Side-chain substitutions in a nanobody against an archaeal MBL fold metallo-hydrolase

Target, an archaeal MBL fold metallo-hydrolase or one domain of it: MEEELSLIVNLRGELIVVSGCSHRGVVNTVKYAMAVTGVPNVRAVIGGLHLMIFSEKRVARTIEELAKLEVKEFYIGHCTGEKAIKQFKSAFGEVVHRTKSGMVITL

Starting nanobody: QVQLQESGGGLVQAGGSLRLSCVASGRINEYDRMVWFRQAPGKERKFVAAIFLGSKRYAESVKGRFTISRDNAKNTVHLQMNSLKPEDTAVYYCHSADVLTVKEYWGKGTQVTVSS

Computed backbone of the complex, before any changes:
Amino acid sequence: MEEELSLIVNLRGELIVVSGCSHRGVVNTVKYAMAVTGVPNVRAVIGGLHLMIFSEKRVARTIEELAKLEVKEFYIGHCTGEKAIKQFKSAFGEVVHRTKSGMVITL
Amino acid sequence: QVQLQESGGGLVQAGGSLRLSCVASGRINEYDRMVWFRQAPGKERKFVAAIFLGSKRYAESVKGRFTISRDNAKNTVHLQMNSLKPEDTAVYYCHSADVLTVKEYWGKGTQVTVSS
Repeated sequence: MEEELSLIVNLRGELIVVSGCSHRGVVNTVKYAMAVTGVPNVRAVIGGLHLMIFSEKRVARTIEELAKLEVKEFYIGHCTGEKAIKQFKSAFGEVVHRTKSGMVITL
Repeated sequence: QVQLQESGGGLVQAGGSLRLSCVASGRINEYDRMVWFRQAPGKERKFVAAIFLGSKRYAESVKGRFTISRDNAKNTVHLQMNSLKPEDTAVYYCHSADVLTVKEYWGKGTQVTVSS
């Protein structure tokens, strides 16, 4: 049984969205978090993002949607895929951080 | 292949303003992230500002003083620099990154010098 969980944290009026290797997609998860909390500001998205299986064009569209949502930082890991991580860095630059086992994220 | 050419640098007194331009000689599109970096003598190149699909990001040290903008019709990106300080003295570099292909291009830089 595959169950996907997301953790939504309201930190000082900004959202932190923690997502595993989500099949529902990162954009939908962020939009849902904004809708249920009523908080429009997204401080960070943390997780695998599950983008490694998608075409470069599909990843670019995902990035476009995240830019429109004005997500401030990304902490992304193994499910994202090397190609997709490079595309994220091309779009968002130094606010894209690769996650590692034991990593400490300070927000 | 994209070639980037910066202009608009120069010498200005503290508190003054400058407007930098970066003209692209190749085709750039809405998926090209455009960035200004700067490098002071003996220091590492540092992020200043970026624009991607209208979304703008700034280094904390320039927020509120600098404004990045894009004129897609002219393949040009600008950096409006207000309330300049001596610590803003650096060579300013234009950089482009293609989100689809991940290709990157750098300009040759333009010198900005802010005197006290």

The site lay mainly on two helical stretches of the target, Glu56 to Ala67 and Lys86 to Phe92, where a nonpolar patch of Ala60, Ile63, Ala67, Ala91 and Phe92 was bordered by charged and polar residues. All three of the nanobody's complementarity-determining regions (CDRs) reached it. Residues are numbered sequentially along each chain, not by an antibody scheme. The structures and binding effects described here were all computed, and experiments might show otherwise. Each variant was compared with the best design so far, called the reference, which was initially the starting nanobody.

S55L, in CDR2, was predicted to be harmless but no improvement. The serine had made no steady contact, whereas leucine lay against the target's Ala67 and Glu70, and binder Arg33 gained a salt bridge to target Glu94. These additions brought no evident benefit, and the reference stayed as it was.

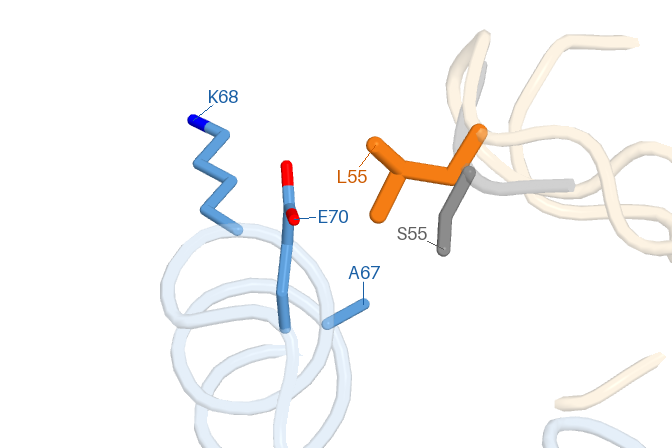
S55L near target Ala67, Lys68 and Glu70, with the old side chain gray, the new one orange and target residues blue. Dashes in these pictures mark polar contacts in a single prediction; the description keeps to bonds found in a majority of the models.

F52V+A97L+V99T was strongly disfavored by the calculation and was dropped. Phe52 in CDR2 had covered the target's Ile63, Ala67, Ala91 and Phe92. In CDR3, Ala97 had rested on target Ser90, and Val99 on target Ala60, Ile63, Ser90 and Ala91. The variant could not be placed reliably. A smaller group at 52, a bulkier one at 97 and a hydroxyl at 99 could each have spoiled the nonpolar fit.

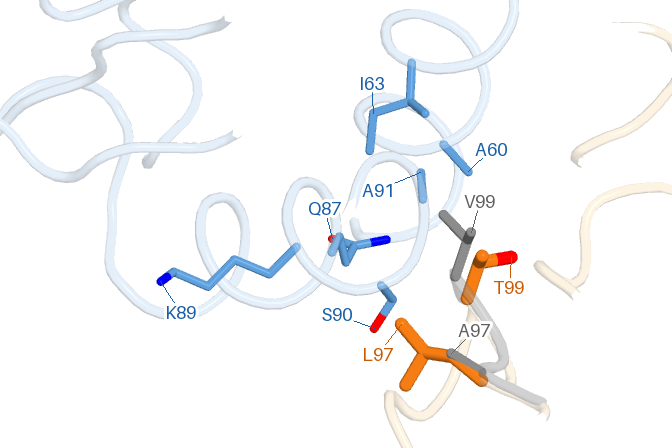
V99T and A97L overlaid on the reference pose, near target Ala60, Ile63, Gln87, Ser90 and Ala91.

Y31F+F52T+R57S was also expected to reduce affinity sharply and was discarded. Tyr31 in CDR1 had only grazed the target's Glu64, while Arg57 in CDR2 had hydrogen-bonded to the backbone of target Val71 and Lys72. Again no dependable binding geometry emerged. Loss of the Phe52 ring, shared with the preceding variant, was a plausible but unisolated cause.

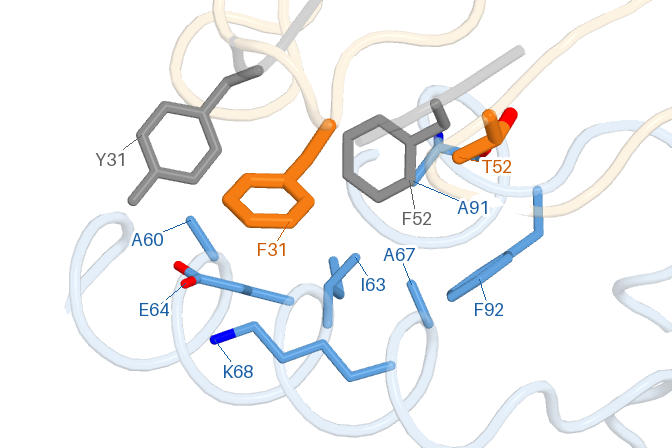
F52T and Y31F near target Ile63, Glu64, Ala67, Ala91 and Phe92.

F52L+D98H was predicted to weaken binding and was not kept. Leucine retained only target Ala91 among the phenylalanine's partners, and binder Val99 lost target Ser90. CDR3 residue 98 merely brushed that serine in either form. The patch seemed to need a broad ring more than hydrophobicity alone, although D98H may have contributed.

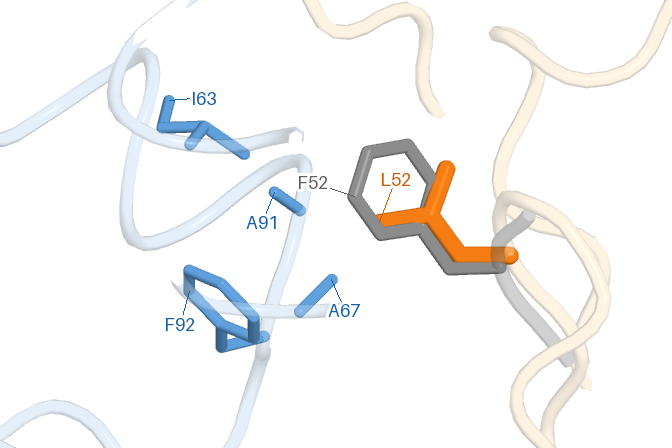
F52L beside target Ile63, Ala67, Ala91 and Phe92.

E30K+M34F, in CDR1, was favored by the calculation and became the reference. Glu30 had lacked a steady partner, but lysine formed a salt bridge with the target's Glu64. Residue 34 stayed out of contact. Binder Tyr31 gained target Ala60, Val99 exchanged target Ile63 for Gln87, and Arg33 left target Ser90. Charge complementarity was the simplest explanation, though an internal effect of Phe34 could not be excluded.

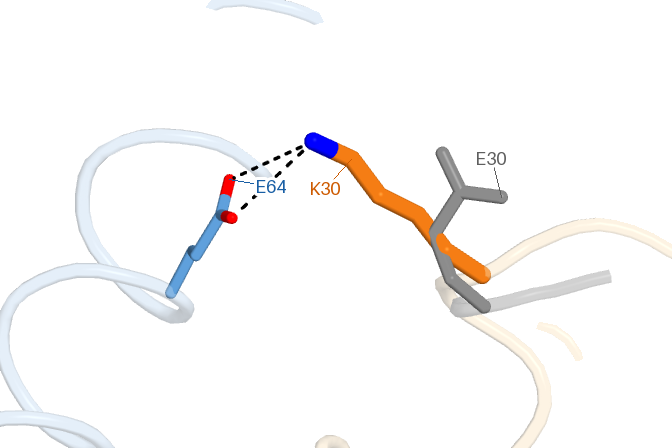
E30K beside target Glu64.

L53Y+L100A was predicted to be very harmful and was set aside. Leu53 in CDR2 had packed against the target's Glu64, and Leu100 in CDR3 against target Lys57, presumably along the aliphatic stems of those side chains. The variant's placement was too uncertain to interpret, but tyrosine may have crowded one contact, or alanine fallen short of the other.

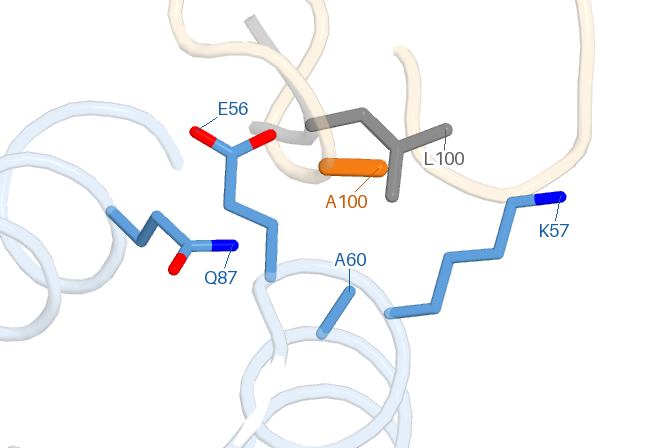
L100A near target Glu56, Lys57, Ala60 and Gln87.

The calculation heavily disfavored Y31K+R33K+V99I, leaving the reference unchanged. Lys31 made a salt bridge to the target's Glu64 but gave up the tyrosine's packing on target Ala60, and the bridge from binder Lys30 disappeared. In CDR1, Lys33 kept the arginine's hydrogen bond to the backbone of target Ala91 but lost target Phe92 and Glu94. Ile99 no longer packed on target Gln87 or Ser90. Thus one salt bridge to Glu64 replaced another, while even conservative substitutions appeared to loosen the fit.

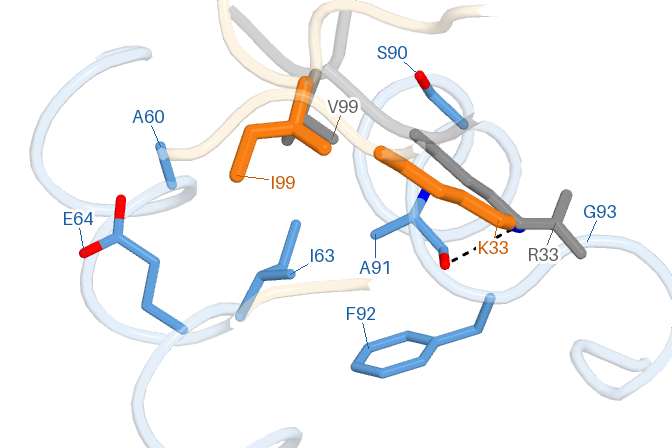
V99I and R33K near target Ala60, Ile63, Ser90, Ala91 and Phe92.

N29H+S55L+V102T was expected to enhance affinity and was carried forward. Neither residue 29 in CDR1 nor residue 55 had a steady contact before or after. In CDR3, Thr102 met the target's Lys86 and Gln87 just as valine had, while binder Phe52 lost target Ala67 and Val99 lost target Ala60. A hydroxyl might suit those polar neighbors of residue 102, but the contacts did not explain the gain.

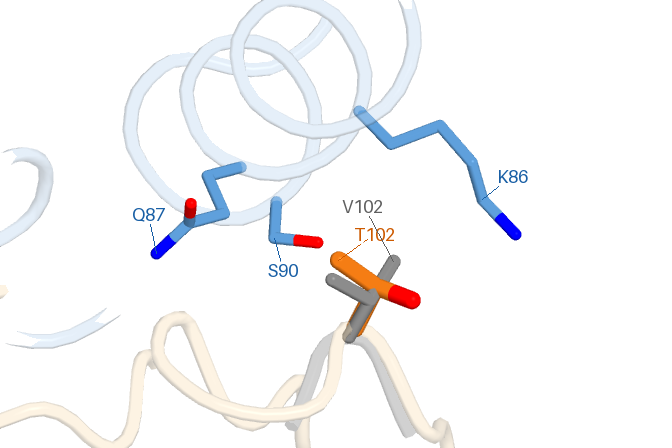
V102T beside target Lys86, Gln87 and Ser90.

R57Q was predicted to strengthen binding and gave a new reference. By then the arginine only skimmed the target's Lys72 and Val95, whereas glutamine hydrogen-bonded to the backbone of target Phe92. Binder Arg33 recovered its hydrogen bond to target Ala91 and its packing on Phe92, and binder Phe52 regained target Ala67. The benefit belonged to this single substitution, perhaps because a shorter, neutral side chain let its neighbors settle onto the patch.

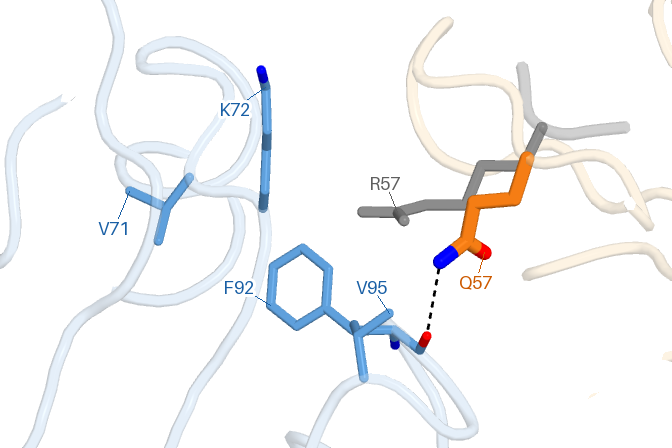
R57Q near target Val71, Lys72, Phe92 and Val95.

L55E was predicted to be harmful and was not adopted. In the current reference Leu55 packed on the target's Phe92. Glutamate gave up that contact and brought a negative charge close to target Glu70, and binder Arg33 also lost Phe92. Repulsion and poorer packing probably both mattered.

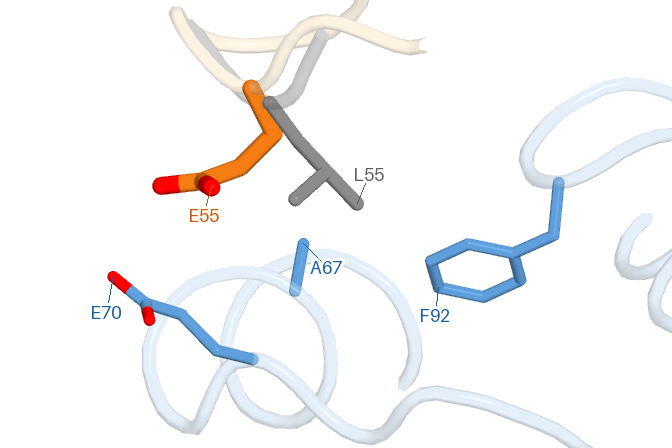
L55E near target Ala67, Glu70 and Phe92.

Q57R+K103N was expected to reduce affinity and was rejected. The restored arginine lacked the hydrogen bond to target Phe92 and only glanced off target Lys72 and Val95, while binder Leu55 lost its hold on Phe92. Residue 103 in CDR3 had no steady contact in either form, making position 57 the likelier cause.

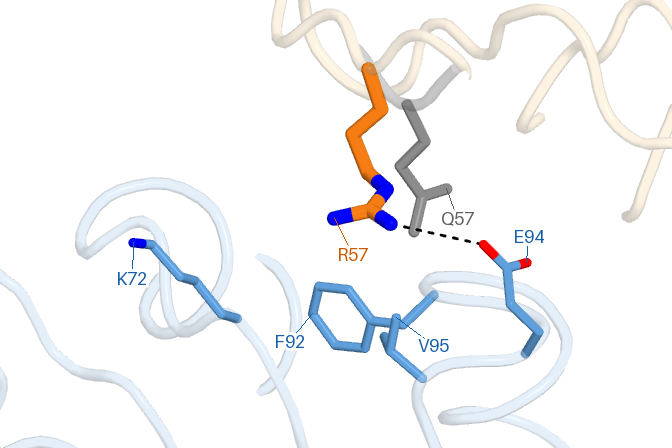
Q57R near target Lys72, Phe92, Glu94 and Val95.

D32M+Q57R+K103N left predicted affinity about unchanged, and the reference stood. Binder residues 55 and 57 again lost target Phe92, and Arg33 lost its hydrogen bond to target Ala91. Comparison with the preceding variant suggested that D32M, in CDR1, offset the penalty. The contacts did not show how, since neither aspartate nor methionine steadily touched the target.

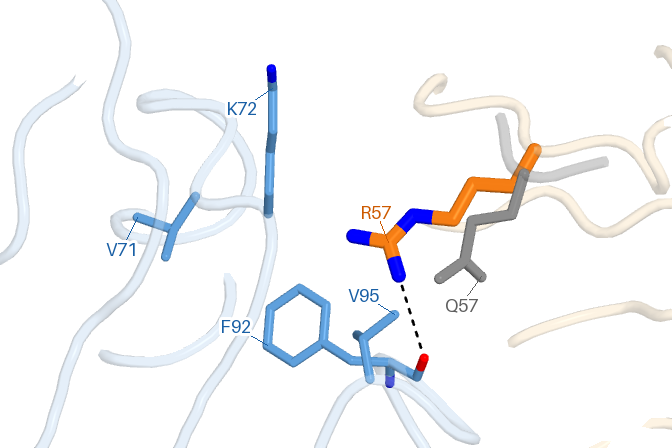
Q57R beside target Val71, Lys72, Phe92 and Val95.

D32G+F34M+T102V was disfavored by the calculation and went no further. Residues 32 and 34 remained out of contact, and valine kept the threonine's partners, target Lys86 and Gln87. Binder Val99 gained target Ile63 and Leu100 gained target Glu56, but Arg33 lost target Phe92. Glycine may have loosened CDR1, or either reversion may have undone an earlier benefit; the contacts could not distinguish these possibilities.

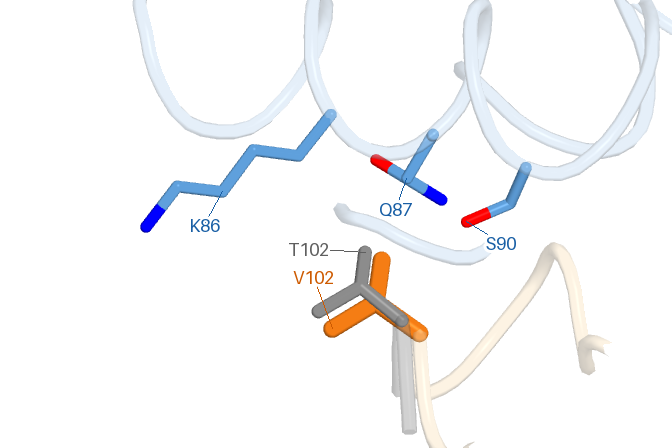
T102V beside target Lys86, Gln87 and Ser90.

L100Y+T102K was predicted to weaken binding severely and was abandoned. Leu100 had lain against the target's Lys57, and Thr102 against target Lys86 and Gln87. No trustworthy complex was obtained. Both replacements were larger, and the lysine would have put a positive charge beside target Lys86, so crowding or repulsion was a reasonable inference.

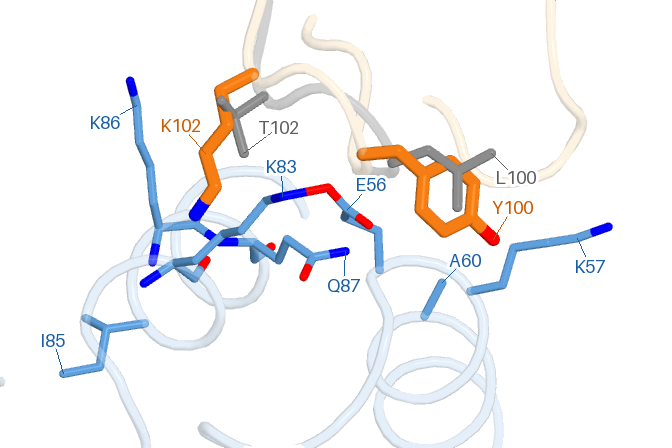
L100Y and T102K overlaid on the reference pose, near target Glu56, Lys57, Lys86 and Gln87.

G54R+Q57R+K103N was predicted to be harmful and did not displace the reference. Residues 54, in CDR2, and 103 found no steady partner. This time Arg57 kept the hydrogen bond to the backbone of target Phe92 and also packed on target Val95, but binder Arg33 lost its bond to target Ala91. The bond from residue 57 was therefore apparently insufficient by itself.

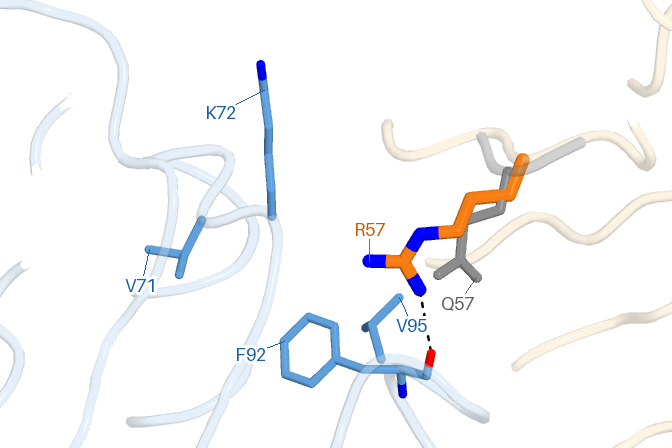
Q57R near target Val71, Lys72, Phe92 and Val95.

D32M+Q57R was neither favored nor disfavored by the calculation and was not retained. Met32 made no steady contact, and Arg57 traded the glutamine's hydrogen bond for slight contact with target Phe92, Glu94 and Val95. Binder Arg33 lost its bond to target Ala91 and its packing on Phe92, and Phe52 lost target Ala67. The result again suggested indirect compensation by D32M and implied that K103N mattered little.

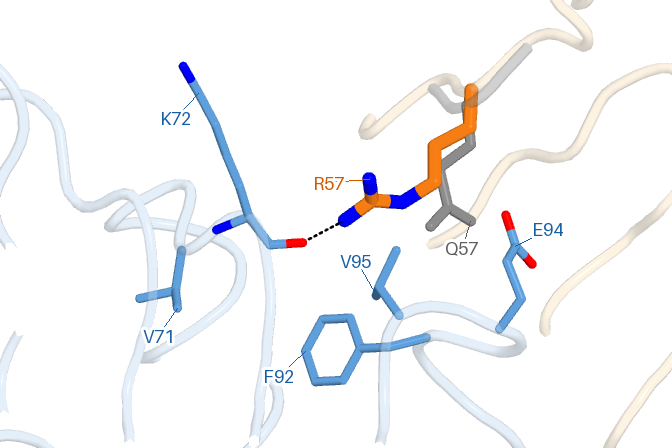
Q57R near target Lys72, Phe92, Glu94 and Val95.

The best design overall carried N29H+E30K+M34F+S55L+R57Q+V102T. It had a confidently modelled interface and was expected to bind far more strongly than the starting nanobody.

Final nanobody: QVQLQESGGGLVQAGGSLRLSCVASGRIHKYDRFVWFRQAPGKERKFVAAIFLGLKQYAESVKGRFTISRDNAKNTVHLQMNSLKPEDTAVYYCHSADVLTTKEYWGKGTQVTVSS

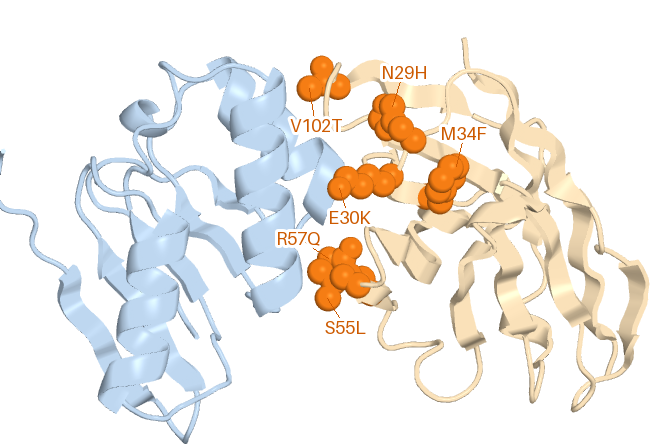
The final complex, with the target pale blue, the binder pale orange and the side chains that differ from the start as orange spheres.

The predictions favored a binder that covered the target's nonpolar patch with an aromatic ring at 52 and kept small side chains, Ala97 and Val99, against the helix bearing target Ser90 and Ala91. Beside these, binder Arg33 and a neutral Gln57 hydrogen-bonded to the backbone of target Ala91 and Phe92, respectively, with Leu55 against Phe92. Target Glu64 was matched by a positive charge at 30, a hydrogen-bonding tyrosine at 31 and leucine at 53. At the edge, the favored design placed Leu100 against target Lys57 and a small polar threonine at 102 against target Lys86 and Gln87.

The clearest things to avoid were a negative charge at 55, near target Glu70, and arginine in place of Gln57. Smaller residues at 52, lysine at 31, 33 or 102, and replacements for Leu53, Ala97, Val99 or Leu100 were also disfavored, though only in combinations that left their individual effects unresolved.